Side-chain swaps in a nanobody against a PilZ domain-containing protein

The starting design was a nanobody that sat with all three CDR loops against a PilZ domain-containing protein from Planctomycetia, mostly on the target's loops and strands. All structures and binding effects described here were computed, and none was measured.

Target sequence: MLESDYLARFRQLTRSVSWGIELPSSWKNYFQEKGPSPSYPGDGRMHPRIRLRTHGVVFFDNPLPSVPRSSRPMGVYTKDFSRQGCGFLINEQLFPEEEIRLVLPSFWTRLTVVRARRITSHCYEIGATLNQRFDPEERAFQPCAVHGPSSLPSSAASTASV

Starting design: QVQLQESGGGLVQAGDSLRLSCTTSGSLLSNNGMGWFRQAPGEEREFGASILVENNTYYADSVKGRFTISRDNAKNTVYLQMNSLKAEDTAVYYCAADQYGFSIREEDYEYWGQGTQVTVSS

The predicted pose of the binder on its target:
Amino acid sequence: MLESDYLARFRQLTRSVSWGIELPSSWKNYFQEKGPSPSYPGDGRMHPRIRLRTHGVVFFDNPLPSVPRSSRPMGVYTKDFSRQGCGFLINEQLFPEEEIRLVLPSFWTRLTVVRARRITSHCYEIGATLNQRFDPEERAFQPCAVHGPSSLPSSAASTASV
Amino acid sequence: QVQLQESGGGLVQAGDSLRLSCTTSGSLLSNNGMGWFRQAPGEEREFGASILVENNTYYADSVKGRFTISRDNAKNTVYLQMNSLKAEDTAVYYCAADQYGFSIREEDYEYWGQGTQVTVSS
């Protein structure tokens, strides 16, 4: 996939997703902030994060069984990145262990949610582990499967001798 | 495998400008992290400038306003435009690459060039 085709697909996607993120009024110039992101005691980071403030899109590839998710993607505002982690803002609470796909204008990633904090009624700050970074490719835009009830037999259920 | 080759170093006078180039081999995509680091004689290598994911640029305080990093993905080349050079800018300049593009720390860059000497005489 050419980089120009990927970017065009991303821009089209951003027009079809829901945003609704309401930042605190005290956060002026959010998208213009640059430089190293502050760390805090006990955050467990091995690598300092840098601010990357842009628009992204999240797909819910592997939602938790107890947390119903629409198969539709959602808009996000990214916060910061390191080789091990990512922060972003979304208008929906996410839960630890959710696996998501974050699509950006020139790359995409697979993430596992570690923490969420409500900032406003329409803004949640998400911290996630960066599992893998990918270069532009068609898979970035693959629709999520509709998550239905699991009826897959367990390996214990398939063995009579346990 | 990524390979990096610096060029454009040399001897200049204080106040002069110089443009360094770093040509990459292999597939470096437009949003990988690219950086310039420098090492003066008898000193540790230090961060100079970087261009990270989404074309976010970062500069050490000692070069901010004088140096400009840019890239031309069609030519697989990263540039460092150095203006208003000072004797303290004398160093070997290394081009480096980080496939993640999220760091300005030397430790996070996987690929390095051999370096190019810049000497600024007063």

Numbering runs sequentially along each chain and follows no antibody scheme. CDR1 reached the target's Glu3, Ser106, Arg133 and Asp135, while CDR2 lay along its Lys34–Gly35, Ile50–Leu52 and Pro105–Phe107 stretches. In CDR3, Phe102 nestled among the target's Phe81, Ser82, Phe107, Leu130 and Arg133, and nearby binder residues met the target's His47, Pro48 and Arg83.

Phenylalanine in place of Asp108 in CDR3 was flagged for a large predicted loss of affinity. The aspartate had hydrogen-bonded to the target's His47 and, through its backbone, to Arg83. The variant could not be placed reliably, perhaps because an uncharged ring suited this basic patch poorly.

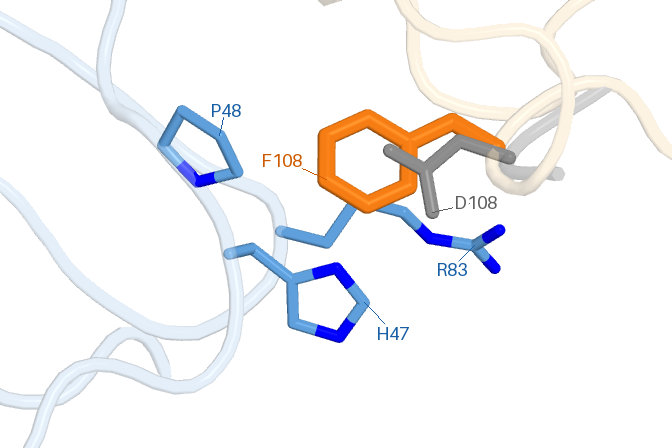
Phenylalanine in place of Asp108, laid onto the earlier design's pose near the target's His47, Pro48 and Arg83, with the old side chain gray, the new one orange and target residues blue. Only one of the repeated predictions is pictured each time, with dashes for its possible hydrogen bonds; the text follows the consensus of the predictions, so the two can differ.

Within CDR1, arginine in place of Ser30 increased predicted affinity. Serine had hydrogen-bonded to Glu3 in a target helix, whereas arginine lay against it and formed a salt bridge. That pairing apparently outweighed contacts lost by the binder's Leu29 and Asn31, and the swap was kept.

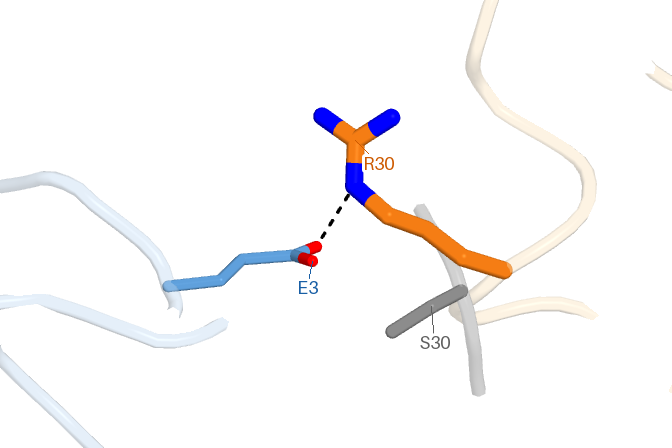
Arginine in place of Ser30, with the target's Glu3.

With proline in place of Glu54 in CDR2, modelled binding deteriorated sharply against the best design so far. Glutamate had rested on the target's Leu52 and Pro105 and hydrogen-bonded to both the backbone and side chain of Ser106. Proline cannot reproduce those bonds and restricts the loop, which may explain why no dependable pose emerged.

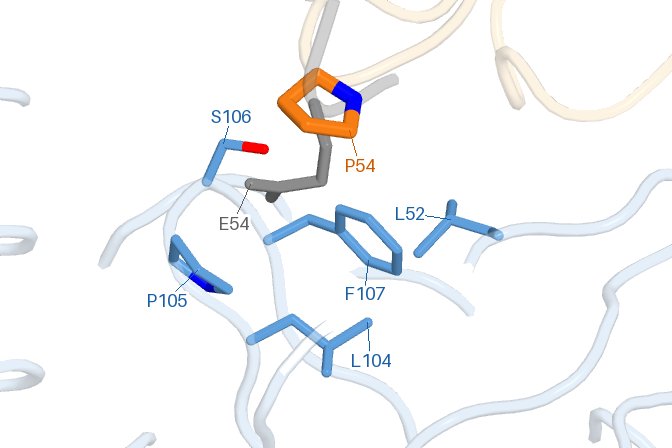
Proline in place of Glu54, with the target's Leu52 and Leu104 through Phe107.

Arginine in place of Leu29 in CDR1, together with methionine in place of Tyr100 in CDR3, strengthened predicted binding. Leucine had by then no steady contact, but arginine lay against the target's Arg133 and Asp135 and formed a salt bridge with the latter, despite the like charge nearby. Methionine retained tyrosine's contact with the target's Arg83 and its backbone hydrogen bond to Arg133, but no longer packed against Arg133. This variant could not apportion the credit, and both swaps were carried forward.

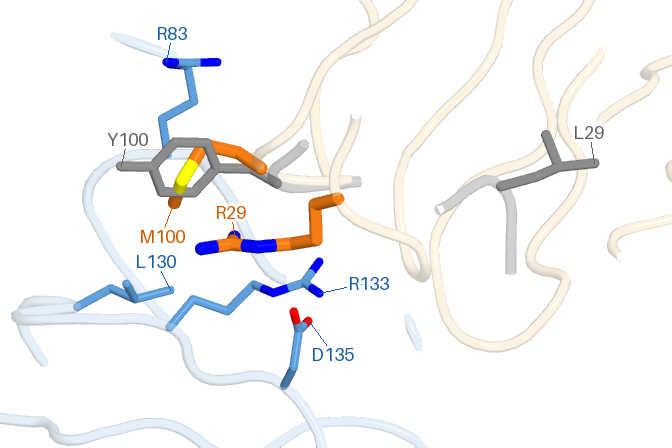
Arginine in place of Leu29 and methionine in place of Tyr100, with the target's Arg83, Leu130, Arg133 and Asp135.

The variant with histidine in place of Arg105 in CDR3 was expected to lose affinity. Arginine had hydrogen-bonded to the target's His47 and leaned on Pro48, while histidine only rested against His47. The binder's neighboring Ser103 and Ile104 also lost contacts, suggesting that the longer side chain helped seat this stretch.

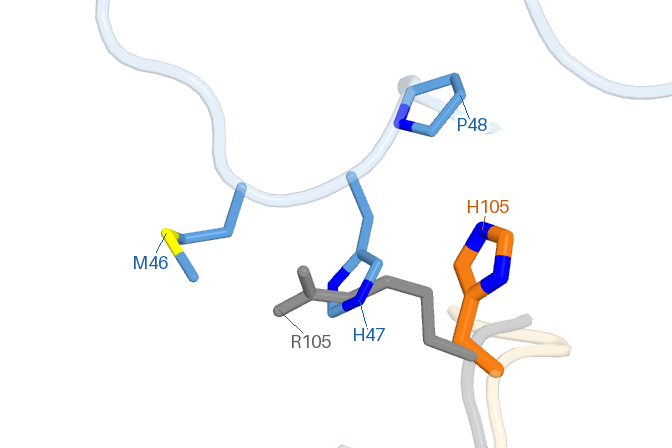
Histidine in place of Arg105, with the target's Met46, His47 and Pro48.

Incorporating phenylalanine in place of Tyr58 in CDR2 and glutamine in place of Gly101 in CDR3 greatly reduced predicted affinity. Tyrosine had covered the target's Gly35, Pro36 and Ile50, and glycine had only grazed Arg133. The variant's pose was uncertain, and either the missing hydroxyl or the added bulk beside the binder's Phe102 could have been responsible.

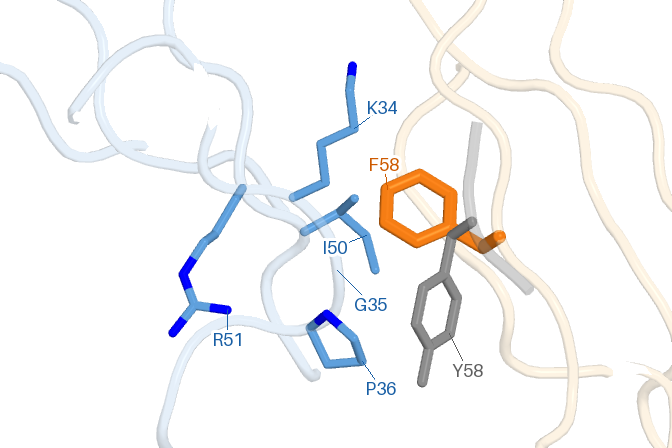
Phenylalanine in place of Tyr58, with the target's Lys34, Gly35, Pro36, Ile50 and Arg51.

Phenylalanine in place of Asn31 in CDR1, with alanine in place of Asp98 in CDR3, was flagged for a large predicted drop in affinity. Position 31 kept its backbone hydrogen bond to the target's Arg133 but lost its bonds to Ser106, and alanine gave up the aspartate's salt bridge with the target's Arg83. Both swaps removed polar pairings, so neither could be blamed alone.

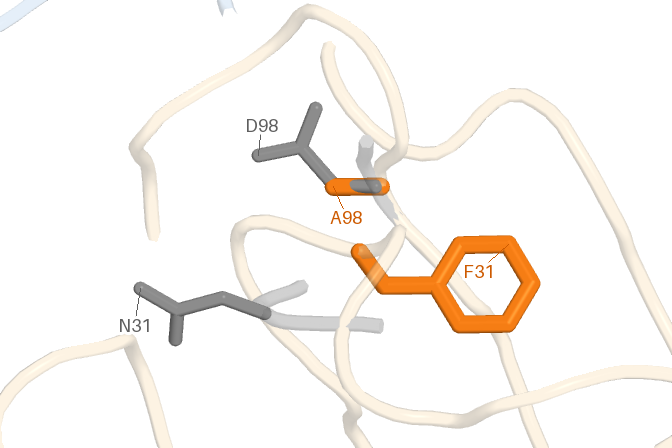
Phenylalanine in place of Asn31 and alanine in place of Asp98, with the old binder laid onto the new pose.

Within the binder, tyrosine in place of Arg29 and tryptophan in place of Asp108 decreased predicted affinity steeply. The old residues had formed a salt bridge with the target's Asp135 and lain against its Arg83, respectively. With rings replacing both charges, no trustworthy pose was found, and the two effects could not be separated.

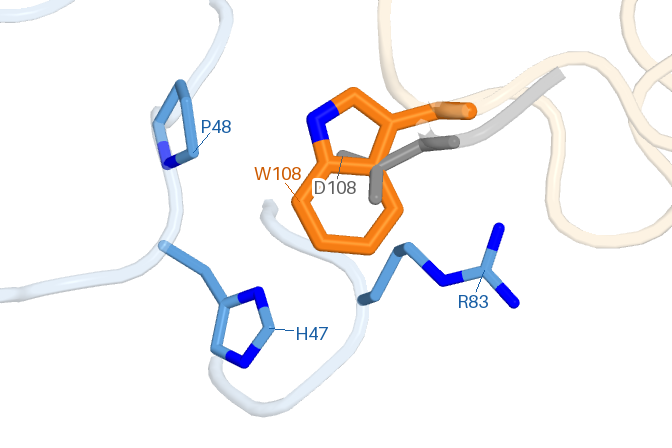
Tryptophan in place of Asp108, with the target's His47, Pro48 and Arg83.

With phenylalanine in place of Val53 in CDR2, modelled binding fell far below that of the best design so far. Valine had touched the target's Phe107, and the ring additionally reached its Leu52, Phe81 and Leu104. However, the binder's Glu54 lost its packing against the target's Leu52 and Phe107, so the extra bulk may have displaced a useful neighbor.

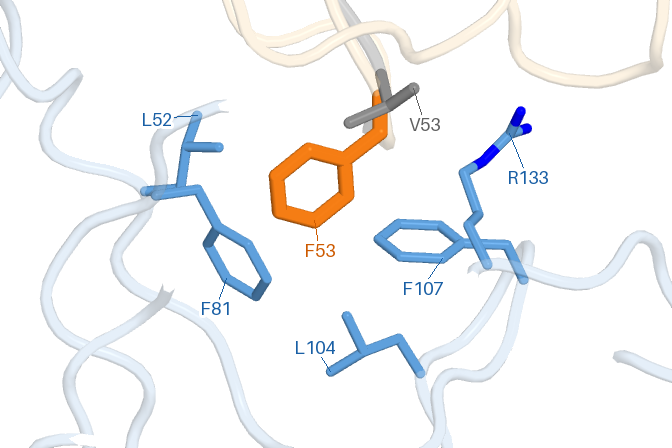
Phenylalanine in place of Val53, with the target's Leu52, Phe81, Leu104, Phe107 and Arg133.

Leucine in place of Ile104 and lysine in place of Asp108, both in CDR3, weakened predicted binding considerably. Isoleucine had fitted against the target's Pro36, Pro48 and Ile50, whereas leucine merely brushed Ile50. Lysine preserved the contacts with the target's Arg83 but set a positive charge beside it. Poorer fit, repulsion or both could have accounted for the loss.

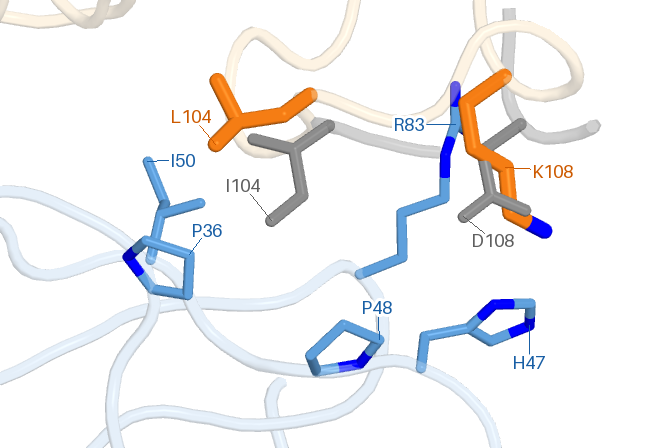
Leucine in place of Ile104 and lysine in place of Asp108, with the target's Pro36, His47, Pro48, Ile50 and Arg83.

The variant with histidine in place of Arg29 was expected to lose affinity. Histidine still lay against the target's Arg133 and Asp135, but the salt bridge to Asp135 became a hydrogen bond, probably an incomplete substitute for a full charge.

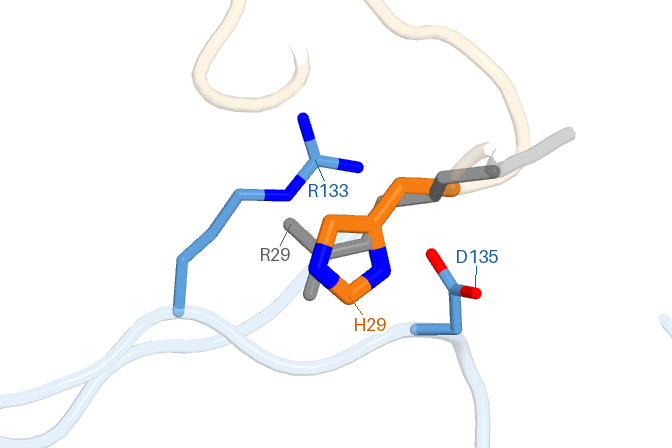
Histidine in place of Arg29, with the target's Arg133 and Asp135.

Incorporating threonine in place of Asp108 cut predicted affinity sharply. Threonine still touched the target's Arg83 but lost the backbone hydrogen bond to it, and the binder's Arg29 lost its salt bridge. A small polar residue thus seemed unable to stand in for the acid.

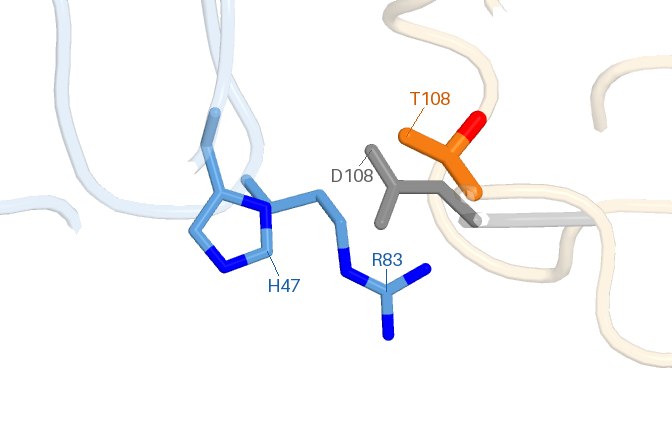
Threonine in place of Asp108, with the target's His47 and Arg83.

Glutamine in place of Arg29 was flagged for a large predicted loss of affinity. The shorter, neutral side chain hardly reached the target's Arg133 and Asp135, and the salt bridge disappeared. Polarity alone appeared insufficient here.

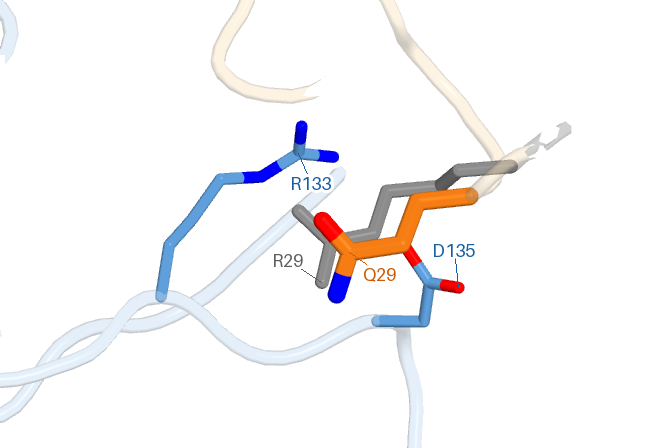
Glutamine in place of Arg29, with the target's Arg133 and Asp135.

Within CDR3, tyrosine in place of Asp108 decreased predicted affinity by a wide margin. It retained the contacts with the target's Arg83, hydrogen-bonded to His47 and packed against His47 and Pro48, although the binder's Arg29 again lost its salt bridge. Every variant lacking Asp108 fared far worse, suggesting that negative charge near the target's Arg83 mattered more than added contact.

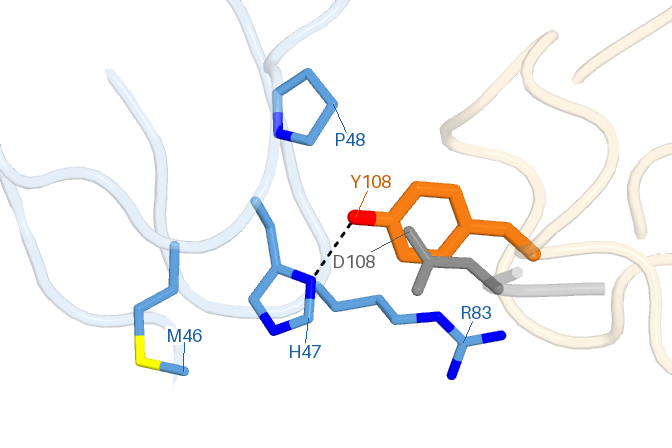
Tyrosine in place of Asp108, with the target's Met46, His47, Pro48 and Arg83.

With glutamate in place of Gln99 in CDR3, modelled binding improved over the best design so far, and the swap was kept. Both residues only skimmed the target's Arg133, and the binder's Ser103 and Ile104 lost contacts, so direct contacts did not explain the gain. Longer-range attraction to the target's arginines was one possibility.

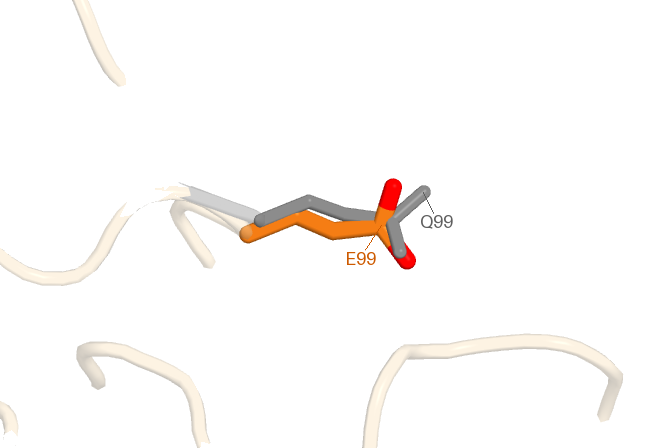
Glutamate in place of Gln99.

Leucine in place of Arg29, a return to the starting residue, greatly weakened predicted binding. Leucine lay against the target's Arg133 and Asp135 but could form no salt bridge, and new contacts from the binder's Arg30 did not compensate. With Met100 still present, this showed that Arg29 contributed in its own right, probably through its charge.

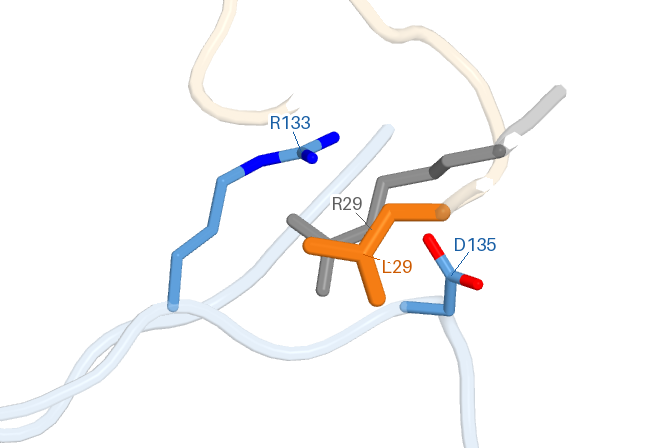
Leucine in place of Arg29, with the target's Arg133 and Asp135.

The variant with histidine in place of Glu99 was expected to lose affinity. Contact with the target's Arg133 remained marginal and offered no explanation. Glutamate's advantage over both glutamine and histidine was nonetheless consistent with a preference for negative charge.

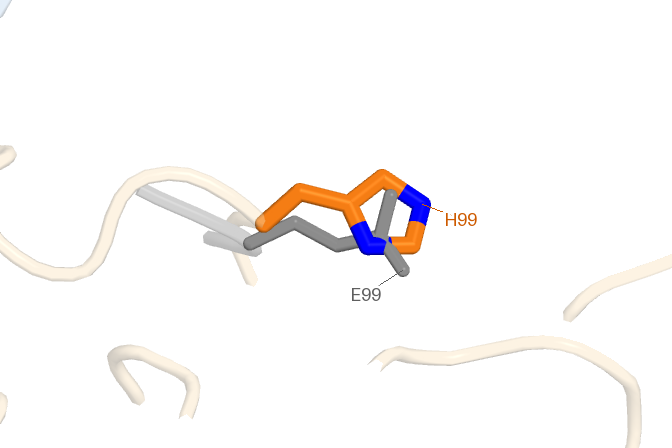
Histidine in place of Glu99.

Incorporating tryptophan in place of Thr57 in CDR2 reduced predicted affinity. Threonine had scarcely touched the target's Lys34, whereas tryptophan lay against it, and new polar contacts appeared elsewhere. The binder's Phe102, however, lost its packing against the target's Arg133, which may have outweighed those gains.

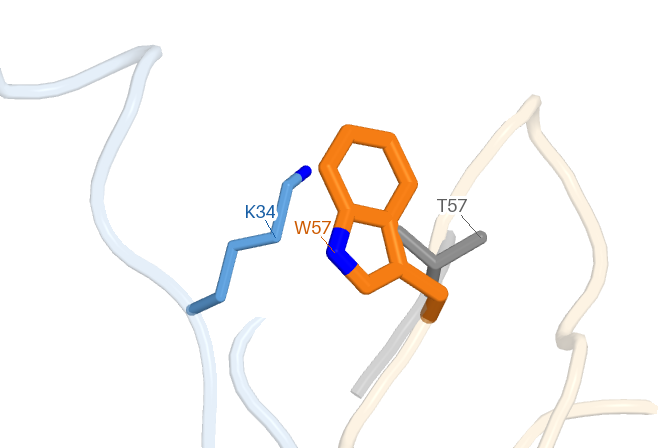
Tryptophan in place of Thr57, with the target's Lys34.

The best design overall carried Arg29, Arg30, Glu99 and Met100. It was predicted to bind far better than the starting design, with a confidently modelled interface, although Arg30 no longer made steady contact with the target's Glu3.

Final design: QVQLQESGGGLVQAGDSLRLSCTTSGSLRRNNGMGWFRQAPGEEREFGASILVENNTYYADSVKGRFTISRDNAKNTVYLQMNSLKAEDTAVYYCAADEMGFSIREEDYEYWGQGTQVTVSS

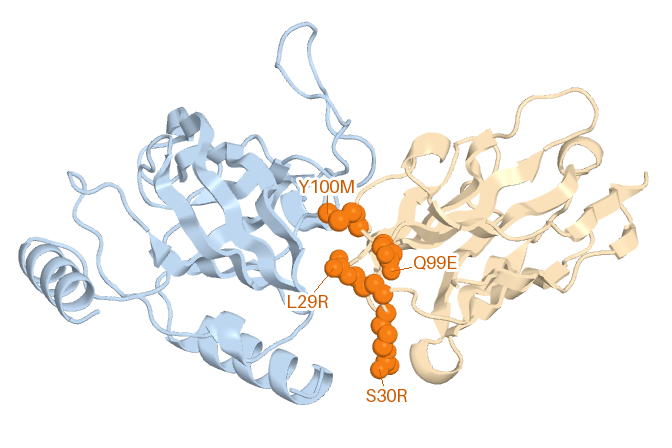
The whole final complex, with the target pale blue, the binder pale orange and side chains that differ from the start as orange spheres.

Against this target, the predictions favored complementary charges around a hydrophobic center. That center was the binder's Phe102, never varied, set among the target's Phe81, Phe107, Leu130 and Arg133, with a compact Val53 also touching Phe107. The models preferred arginine at binder position 29 for the target's Asp135, arginine over serine at 30, aspartate at 108 beside the target's Arg83, and glutamate at 99. They also favored keeping the binder's Glu54 for its hydrogen bonds to the target's Ser106, and Arg105 against the target's Pro48. The binder's Asn31, Tyr58, Asp98, Met100, Gly101 and Ile104 were tested only in paired swaps, so the case for each was less certain. The predictions disfavored removing the charge at 29 or 108, placing proline at 54, and adding large rings at 53, 57 or 108, even where those rings touched more of the target.